Client: A tryptophan sits on a helix of my target, a restriction endonuclease domain-containing protein from Nitrospirota.

Target: MSTITREAGIQTLHDQVVSLVAQRWAKTVPSKVTINTDAERTRWAASDRSYPDVVGWSLSAGRNTIEWIAEVETEESLSEPDTQSRWREDAVLGVPFYLFVPKGHRETAQKLAAITGVTLNCVYEYFFLNATFQLS

Starting nanobody, numbered sequentially: DVQLVESGGGLVQPGGSLRLSCAASGDTSRIMRMGWYRQAPGKQRELVATILSNGNTNYADSVKGRFTISRDNAKNTVYLQMNSLRPEDTAVYYCNAILISREADPTEYWGQGTLVTVSS

Predicted structure:
């Protein structure tokens, strides 16, 4: 019975930002864009081996090739120890790796990537202005 | 903003080779992806090859093994080397770039196109 798992996990800030980034980039970036969110926290582990929040796939026929990835962090997740492990696993994919962090946390994220040994293609900041999603 | 200028198109016999160039000018530091598309008369524009900011490349199945995309970062120029050309490769070839702005907004840019005709 999934209703006990609390719908709040599906509608967290993290998952909202993941969807918004994916929607914005899918409009123009000529990739098939998919997302990985945790509606019940176990779906990721059960379905795939690698779980970047946003995945851009090649449009080439007959191949399942990842072209780029993105991760969305929150203020809370940036201080969590498993974040470095996730970034390292993502970096093994060998594709452009974009990071989205809350406003004011770009430098923190860049320092953490350096400590982790991960090369990020770019770090963007997100925030809401008058309830409107913004990136910088 | 970025401007894209293609060159290198022309008439070539089947089995021949051509090298297309796409020179990018402007704010090229934010290019996420460059590529070549082609459009034959009466057909939809189709992806031919892409090169990503990290150098990774992808190709349409119809051109694999015959076409090679490459980049010269010093000249901000992307090339398409086309070998073993066939009449079905006849098309206008367009250079394309995707840039990601400082506000993380993707923007698409196109060149004017260069005609490649493969005919005996």
């Amino acid at each position: 019975m999934s209703t006990i798992t609390r719908e709040a996990g599906i509608q967290t800030l993290h998952d909202q930002v993941v969807s918004l980034v994916a929607q914005r980039w899918a409009k123009t970036v000529p990739s098939k864009v998919t997302i990985n969110t945790d509606a019940e926290r176990t779906r990721w582990a059960a379905s795939d081996r690698s779980y970047p929040d946003v995945v851009g796939w090649s449009l080439s026929a007959g191949r399942n090739t990842i072209e780029w990835i993105a991760e969305v962090e929150t203020e809370e997740s940036l201080s969590e120890p498993d974040t470095q492990s996730r970034w390292r696993e993502d970096a093994v994919l060998g594709v452009p790796f974009y990071l989205f962090v809350p406003k004011g946390h770009r430098e923190t994220a860049q320092k953490l990537a350096a400590i982790t040994g991960v090369t990020l293609n770019c770090v963007y900041e997100y925030f809401f202005l008058n309830a409107t999603f913004q990136l910088s | 903003d970025v401007q894209l200028v293609e060159s290198g198109g022309g008439l070539v016999q089947p089995g021949g080779s051509l090298r297309l160039s796409c020179a990018a000018s402007g704010d090229t530091s934010r290019i996420m992806r460059m590529g070549w598309y082609r459009q034959a008369p009466g057909k939809q524009r189709e992806l031919v090859a892409t090169i990503l900011s990290n150098g990774n490349t992808n190709y349409a199945d119809s051109v694999k093994g015959r076409f090679t995309i490459s980049r010269d970062n010093a000249k901000n120029t992307v090339y398409l080397q086309m070998n073993s050309l066939r009449p079905e490769d006849t098309a206008v070839y367009y250079c394309n770039a995707i840039l990601i702005s400082r506000e993380a907004d993707p923007t698409e840019y196109w060149g004017q196109g260069t005609l490649v005709t493969v005919s005996s």

Consultant: That is the target's Trp25. All structures and binding effects here come from computation rather than measurement. Each design changes the parent, the best nanobody so far.

Client: In the binder's CDR3, Ile100 packs against target Trp25 and Tyr124, and Pro106 against Trp25, Thr28 and Val29. Which binds more tightly, Ile100Leu with Pro106Tyr or the parent?

Consultant: The parent, by a wide predicted margin. No reliable pose emerges. Losing proline's rigidity or isoleucine's shape may spoil the fit around Trp25.

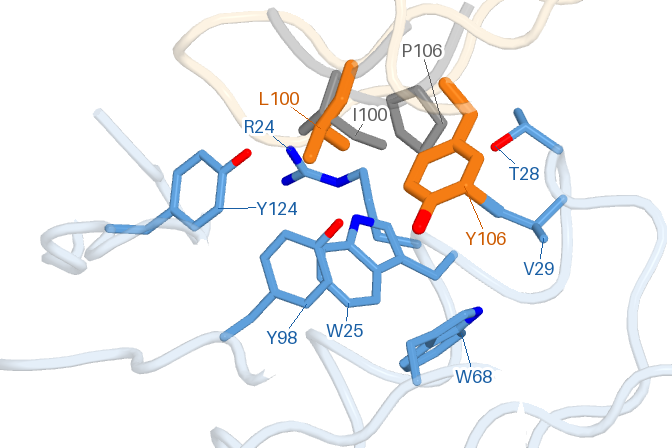
Ile100Leu and Pro106Tyr near target Trp25, Val29 and Tyr124, with old side chains gray, new ones orange and target residues blue. Throughout, dashed lines are the polar contacts of just the one model drawn; the discussion ignores those that don't recur across predictions.

Client: CDR3's Ala104 hydrogen-bonds through its backbone to target Trp25 and rests on Tyr124 and Leu135. Would Ala104Trp with Ile100Met compromise the hold?

Consultant: Likely, yes. The tryptophan reaches target Val21, Trp68 and Phe100, among others, but the backbone bond to Trp25 goes. Met100 loses Tyr124, and binder packing on Val29 and Pro30 slips. Accommodating the ring may displace neighbouring contacts.

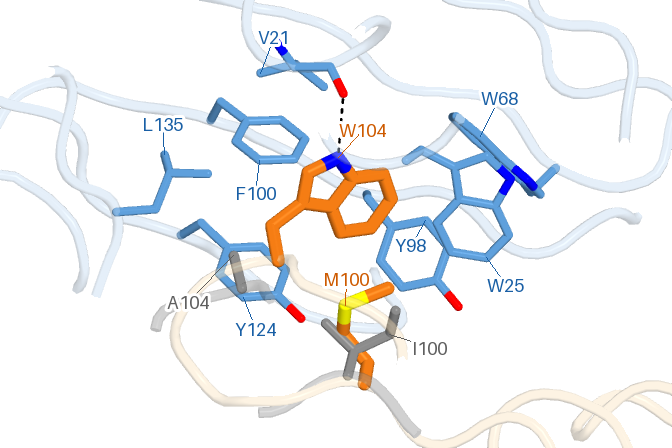
Ala104Trp and Ile100Met among target Val21, Trp25, Trp68 and Tyr124.

Client: Binder Glu103 only grazes target Arg24, Leu135 and Ser136. Does Glu103Asp with Ala104Tyr weaken the interaction?

Consultant: Yes, severely in the prediction, with no dependable pose. Another large ring may strain the loop, though the shorter acid could contribute.

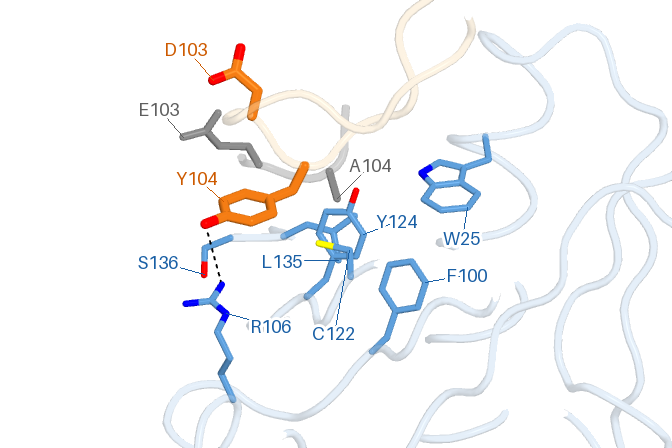
Glu103Asp and Ala104Tyr near target Trp25, Tyr124 and Leu135.

Client: In CDR3, Arg102 brushes target Tyr124 and Ser136, and Glu108 brushes Thr28. Would I regret ordering Arg102Ser with Glu108Asp?

Consultant: Probably; predicted binding gets worse and the pose is uncertain. Such faint contacts don't explain why.

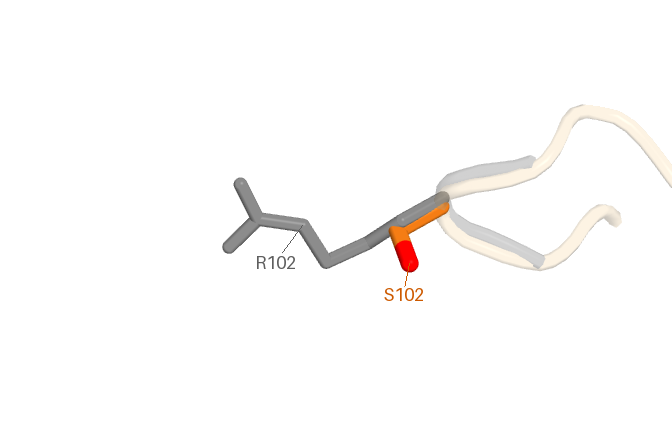
Arg102Ser, with no target residue near enough to draw.

Client: In CDR2, Thr50 scarcely meets target Glu67, while Tyr59's backbone hydrogen-bonds to Ser60. How would Thr50His with Tyr59Glu fare?

Consultant: Likely better, so this becomes the parent. His50 hydrogen-bonds to target Glu67, which also gains a salt bridge from binder Arg33. Glu59 makes no lasting contact. Giving that acid polar partners plausibly helps, though neither change is isolated.

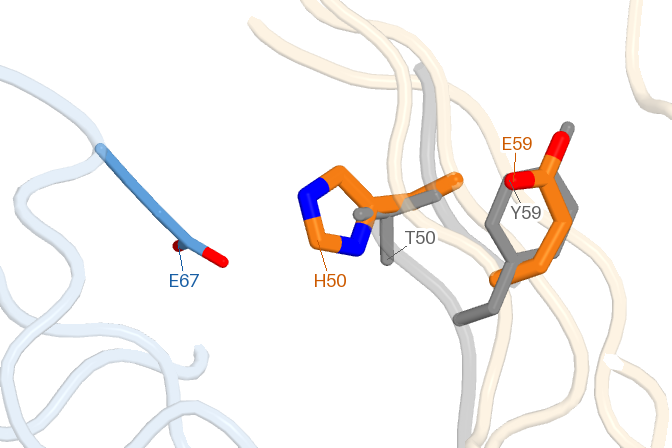
Thr50His and Tyr59Glu, with target Glu67.

Client: After Arg102Tyr and Pro106Gln, changing that peripheral arginine and the proline on target Trp25, does binding go down?

Consultant: Yes, the predicted drop is steep, with no trustworthy pose. Both designs replacing Pro106 suffer, suggesting its compact ring matters, although each includes another change.

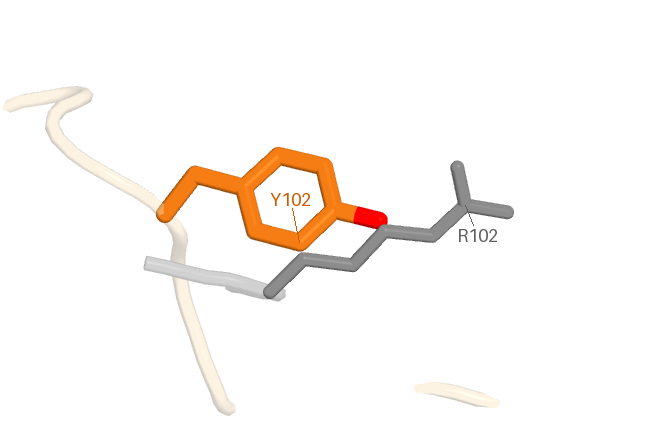
Arg102Tyr, laid onto the parent's pose, with no target residue near enough to draw.

Client: Binder Thr107 just skims target Thr28, as Arg102 skims Tyr124 and Ser136. Which binds more tightly, Arg102Ser with Thr107Ser or the parent?

Consultant: The variant, in the prediction, and both serines carry forward. Their contacts stay faint and don't explain the gain. The earlier setback with Arg102Ser may reflect Glu108Asp or the different parent.

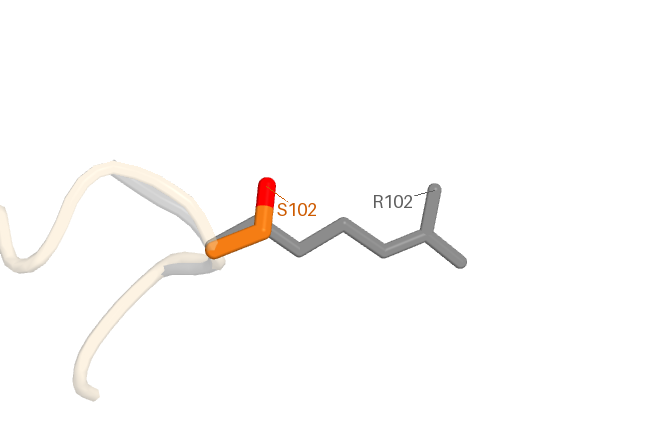
Arg102Ser, with no target residue within drawing range.

Client: CDR2's Leu52 lies against target Glu67 and Pro96, and Ala104 against Tyr124 and Leu135. Would Leu52Ala with Ala104Gly compromise the hold?

Consultant: Unlikely; it would probably tighten, making this the parent. Ala52 keeps Pro96, and Gly104 keeps the backbone bond to Trp25 while giving up its packing. Binder Arg33 now packs on Glu67, and framework Leu47 on target Leu59 and Ser60. Hydrogen bonds from binder Arg33 to Pro30, His50 to Glu67 and Asn58 to Ser60 disappear. Smaller side chains may let the binder settle differently.

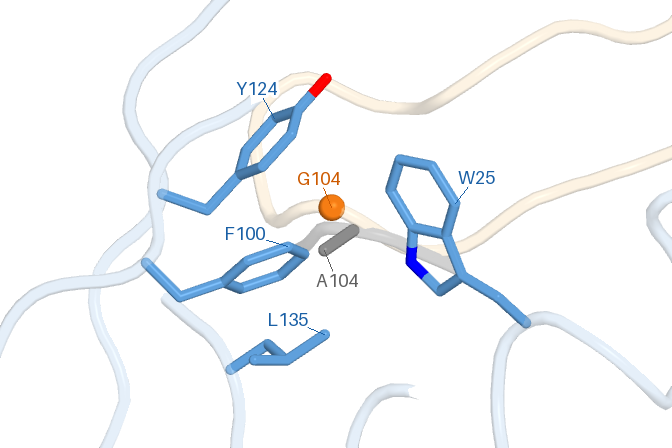
Ala104Gly beside target Trp25, Phe100, Tyr124 and Leu135.

Client: In CDR3, Ser101 grazes target Tyr124, and Asp105 forms a salt bridge with Arg24. Does Ser101Glu with Asp105Lys weaken the interaction?

Consultant: Yes, greatly, by prediction, and no convincing pose remains. Lysine would face a like charge in Arg24, a plausible cause, though Glu101 may add to it.

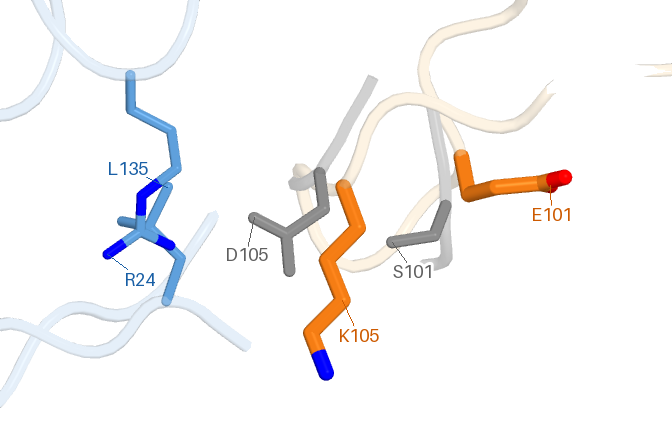
Ser101Glu and Asp105Lys near target Arg24 and Leu135.

Client: Binder Glu59 hardly reaches target Ser60, and Gly104 bonds to Trp25. Would I regret Glu59Leu with Gly104Ile?

Consultant: Probably; modelled binding is far worse, without a settled pose. A branched side chain may disturb the backbone's approach to Trp25, but Leu59 isn't cleared.

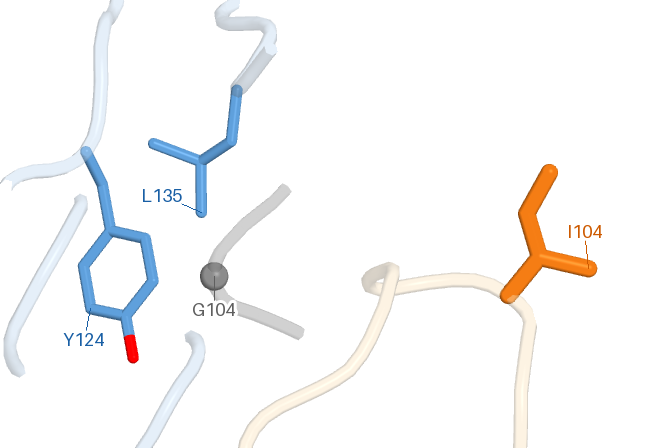
Gly104Ile, laid onto the parent's pose, near target Tyr124 and Leu135.

Client: Back to Ser101, beside target Tyr124, and Asp105, paired with Arg24. How would Ser101Tyr with Asp105Glu fare?

Consultant: Likely far worse, with no reliable pose. The negative charge survives, so charge alone seems insufficient. Aspartate's length may matter, or position 101 may need to stay small.

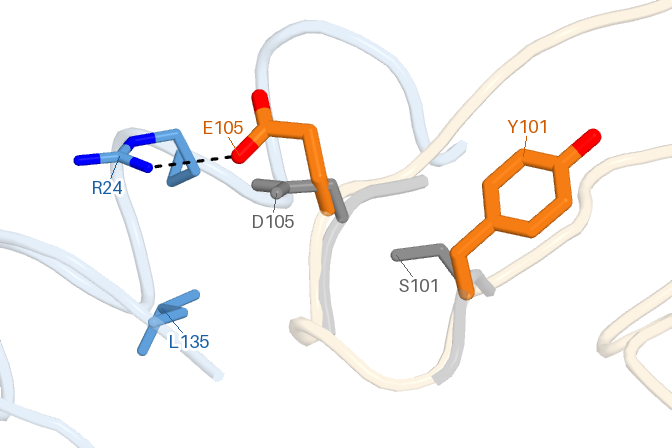
Ser101Tyr and Asp105Glu near target Arg24 and Leu135.

Client: CDR2's Asn58 lightly touches target Ser58, Ser60 and Thr65, and binder Ser102 brushes Arg106, Tyr124 and Ser136. Does binding go down after Asn58Tyr with Ser102Ile?

Consultant: Yes, sharply in the prediction. Tyr58 packs on Ser60 and hydrogen-bonds to its backbone, while Ile102 only grazes Ser136. Binder Leu47 loses its packing on that Ser60 loop, and Arg33 its packing on Glu67. The tyrosine may gain its contacts at their expense.

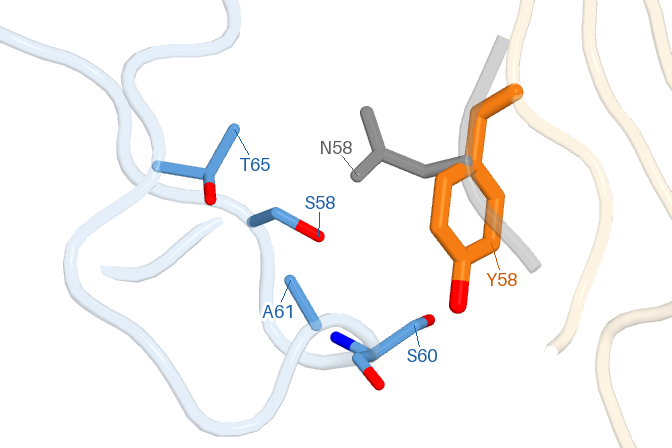
Asn58Tyr beside target Ser58, Ser60, Ala61 and Thr65.

Client: Gly104 bonds to target Trp25, and Ser107 skims Thr28. Which binds more tightly, Gly104Asp with Ser107Gly or the parent?

Consultant: The parent is predicted to, by far. The pose shifts, and Asp104 loses Trp25, merely brushing Ser136. Binder Arg30 finds target Cys122 and Tyr124, but Arg33 and Leu47 lose packing. A charge probably suits the nonpolar surroundings of position 104 poorly.

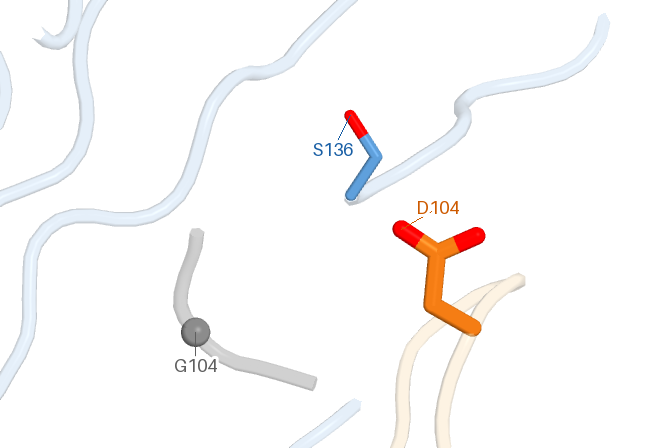
Gly104Asp near target Ser136, with the parent laid onto the new pose.

Client: CDR2's Asn56 hydrogen-bonds to the backbone of target Gly94. Would Asn56Leu with Gly104Arg, at the Trp25 contact, compromise the hold?

Consultant: Likely, and badly; no credible pose appears. Leucine's side chain cannot hydrogen-bond, and arginine brings bulk and charge, so either could be responsible.

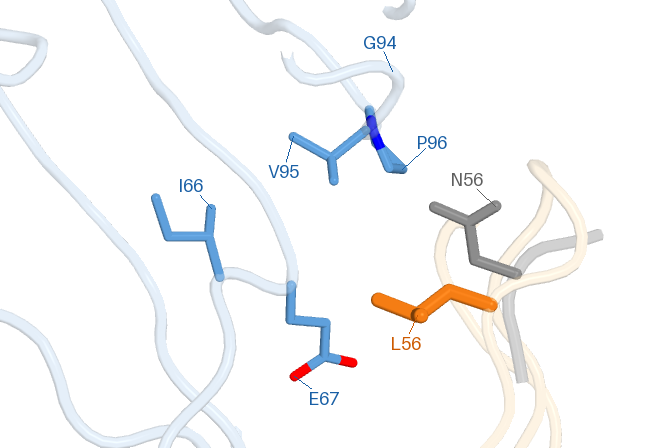
Asn56Leu near target Gly94, Val95 and Pro96.

Client: Does Ser102Pro with Gly104Ala weaken the interaction? The serine is peripheral, and the glycine bonds to target Trp25.

Consultant: Yes, the predicted loss is large, and the pose is unresolved. Earlier parents accommodate Ala104, so proline's constraint on the loop is the likelier cause.

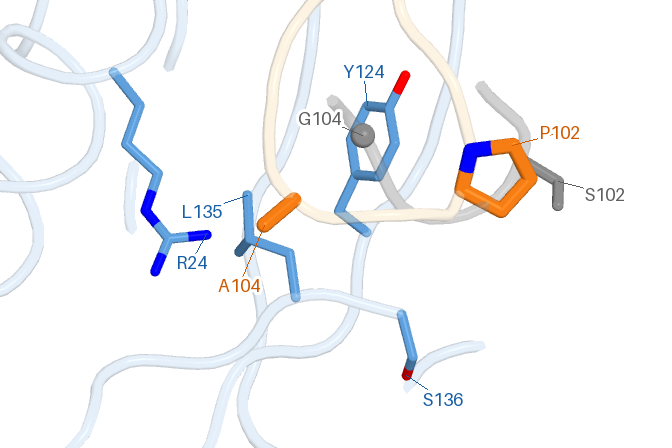
Ser102Pro and Gly104Ala near target Arg24, Tyr124, Leu135 and Ser136.

Client: Which design is best overall?

Consultant: The one carrying Thr50His, Leu52Ala, Tyr59Glu, Arg102Ser, Ala104Gly and Thr107Ser. Its predicted binding is far better than the starting nanobody's, with a confidently modelled interface.

Final sequence: DVQLVESGGGLVQPGGSLRLSCAASGDTSRIMRMGWYRQAPGKQRELVAHIASNGNTNEADSVKGRFTISRDNAKNTVYLQMNSLRPEDTAVYYCNAILISSEGDPSEYWGQGTLVTVSS

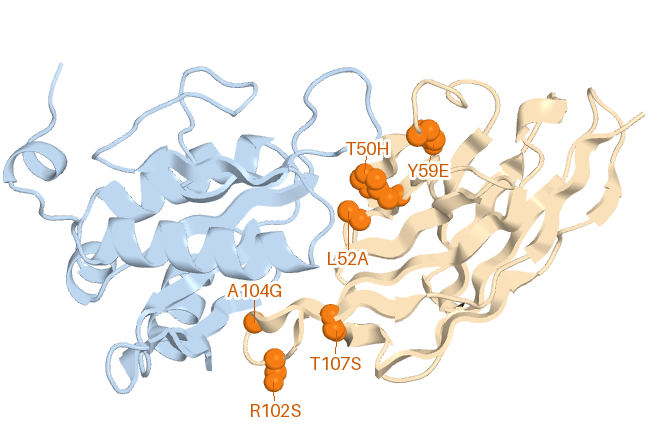
The final complex, target pale blue and binder pale orange, with side chains that differ from the start as orange spheres.

Client: What does this target want from a binder?

Consultant: The predictions favor nonpolar packing around target Trp25 from binder Met32, Ile100 and Pro106, with Ile98 on Pro30. They favor a small residue at binder position 104, its backbone bonded to Trp25, and Asp105 facing Arg24.

Elsewhere, they favor binder Arg33 and His50 against target Glu67, a compact Ala52 on Pro96, and Leu47 on Leu59 and Ser60. Polar side chains supply hydrogen bonds: binder Asn54 and Asn56 to Gly94's backbone, Ser53 to Asn121, and His50 to target Ser58.

They disfavor bulk or charge at 104, replacing Pro106, altering Ser101 and Asp105 together, and new contacts that cost established ones. Since changes come in pairs, these preferences remain inferences.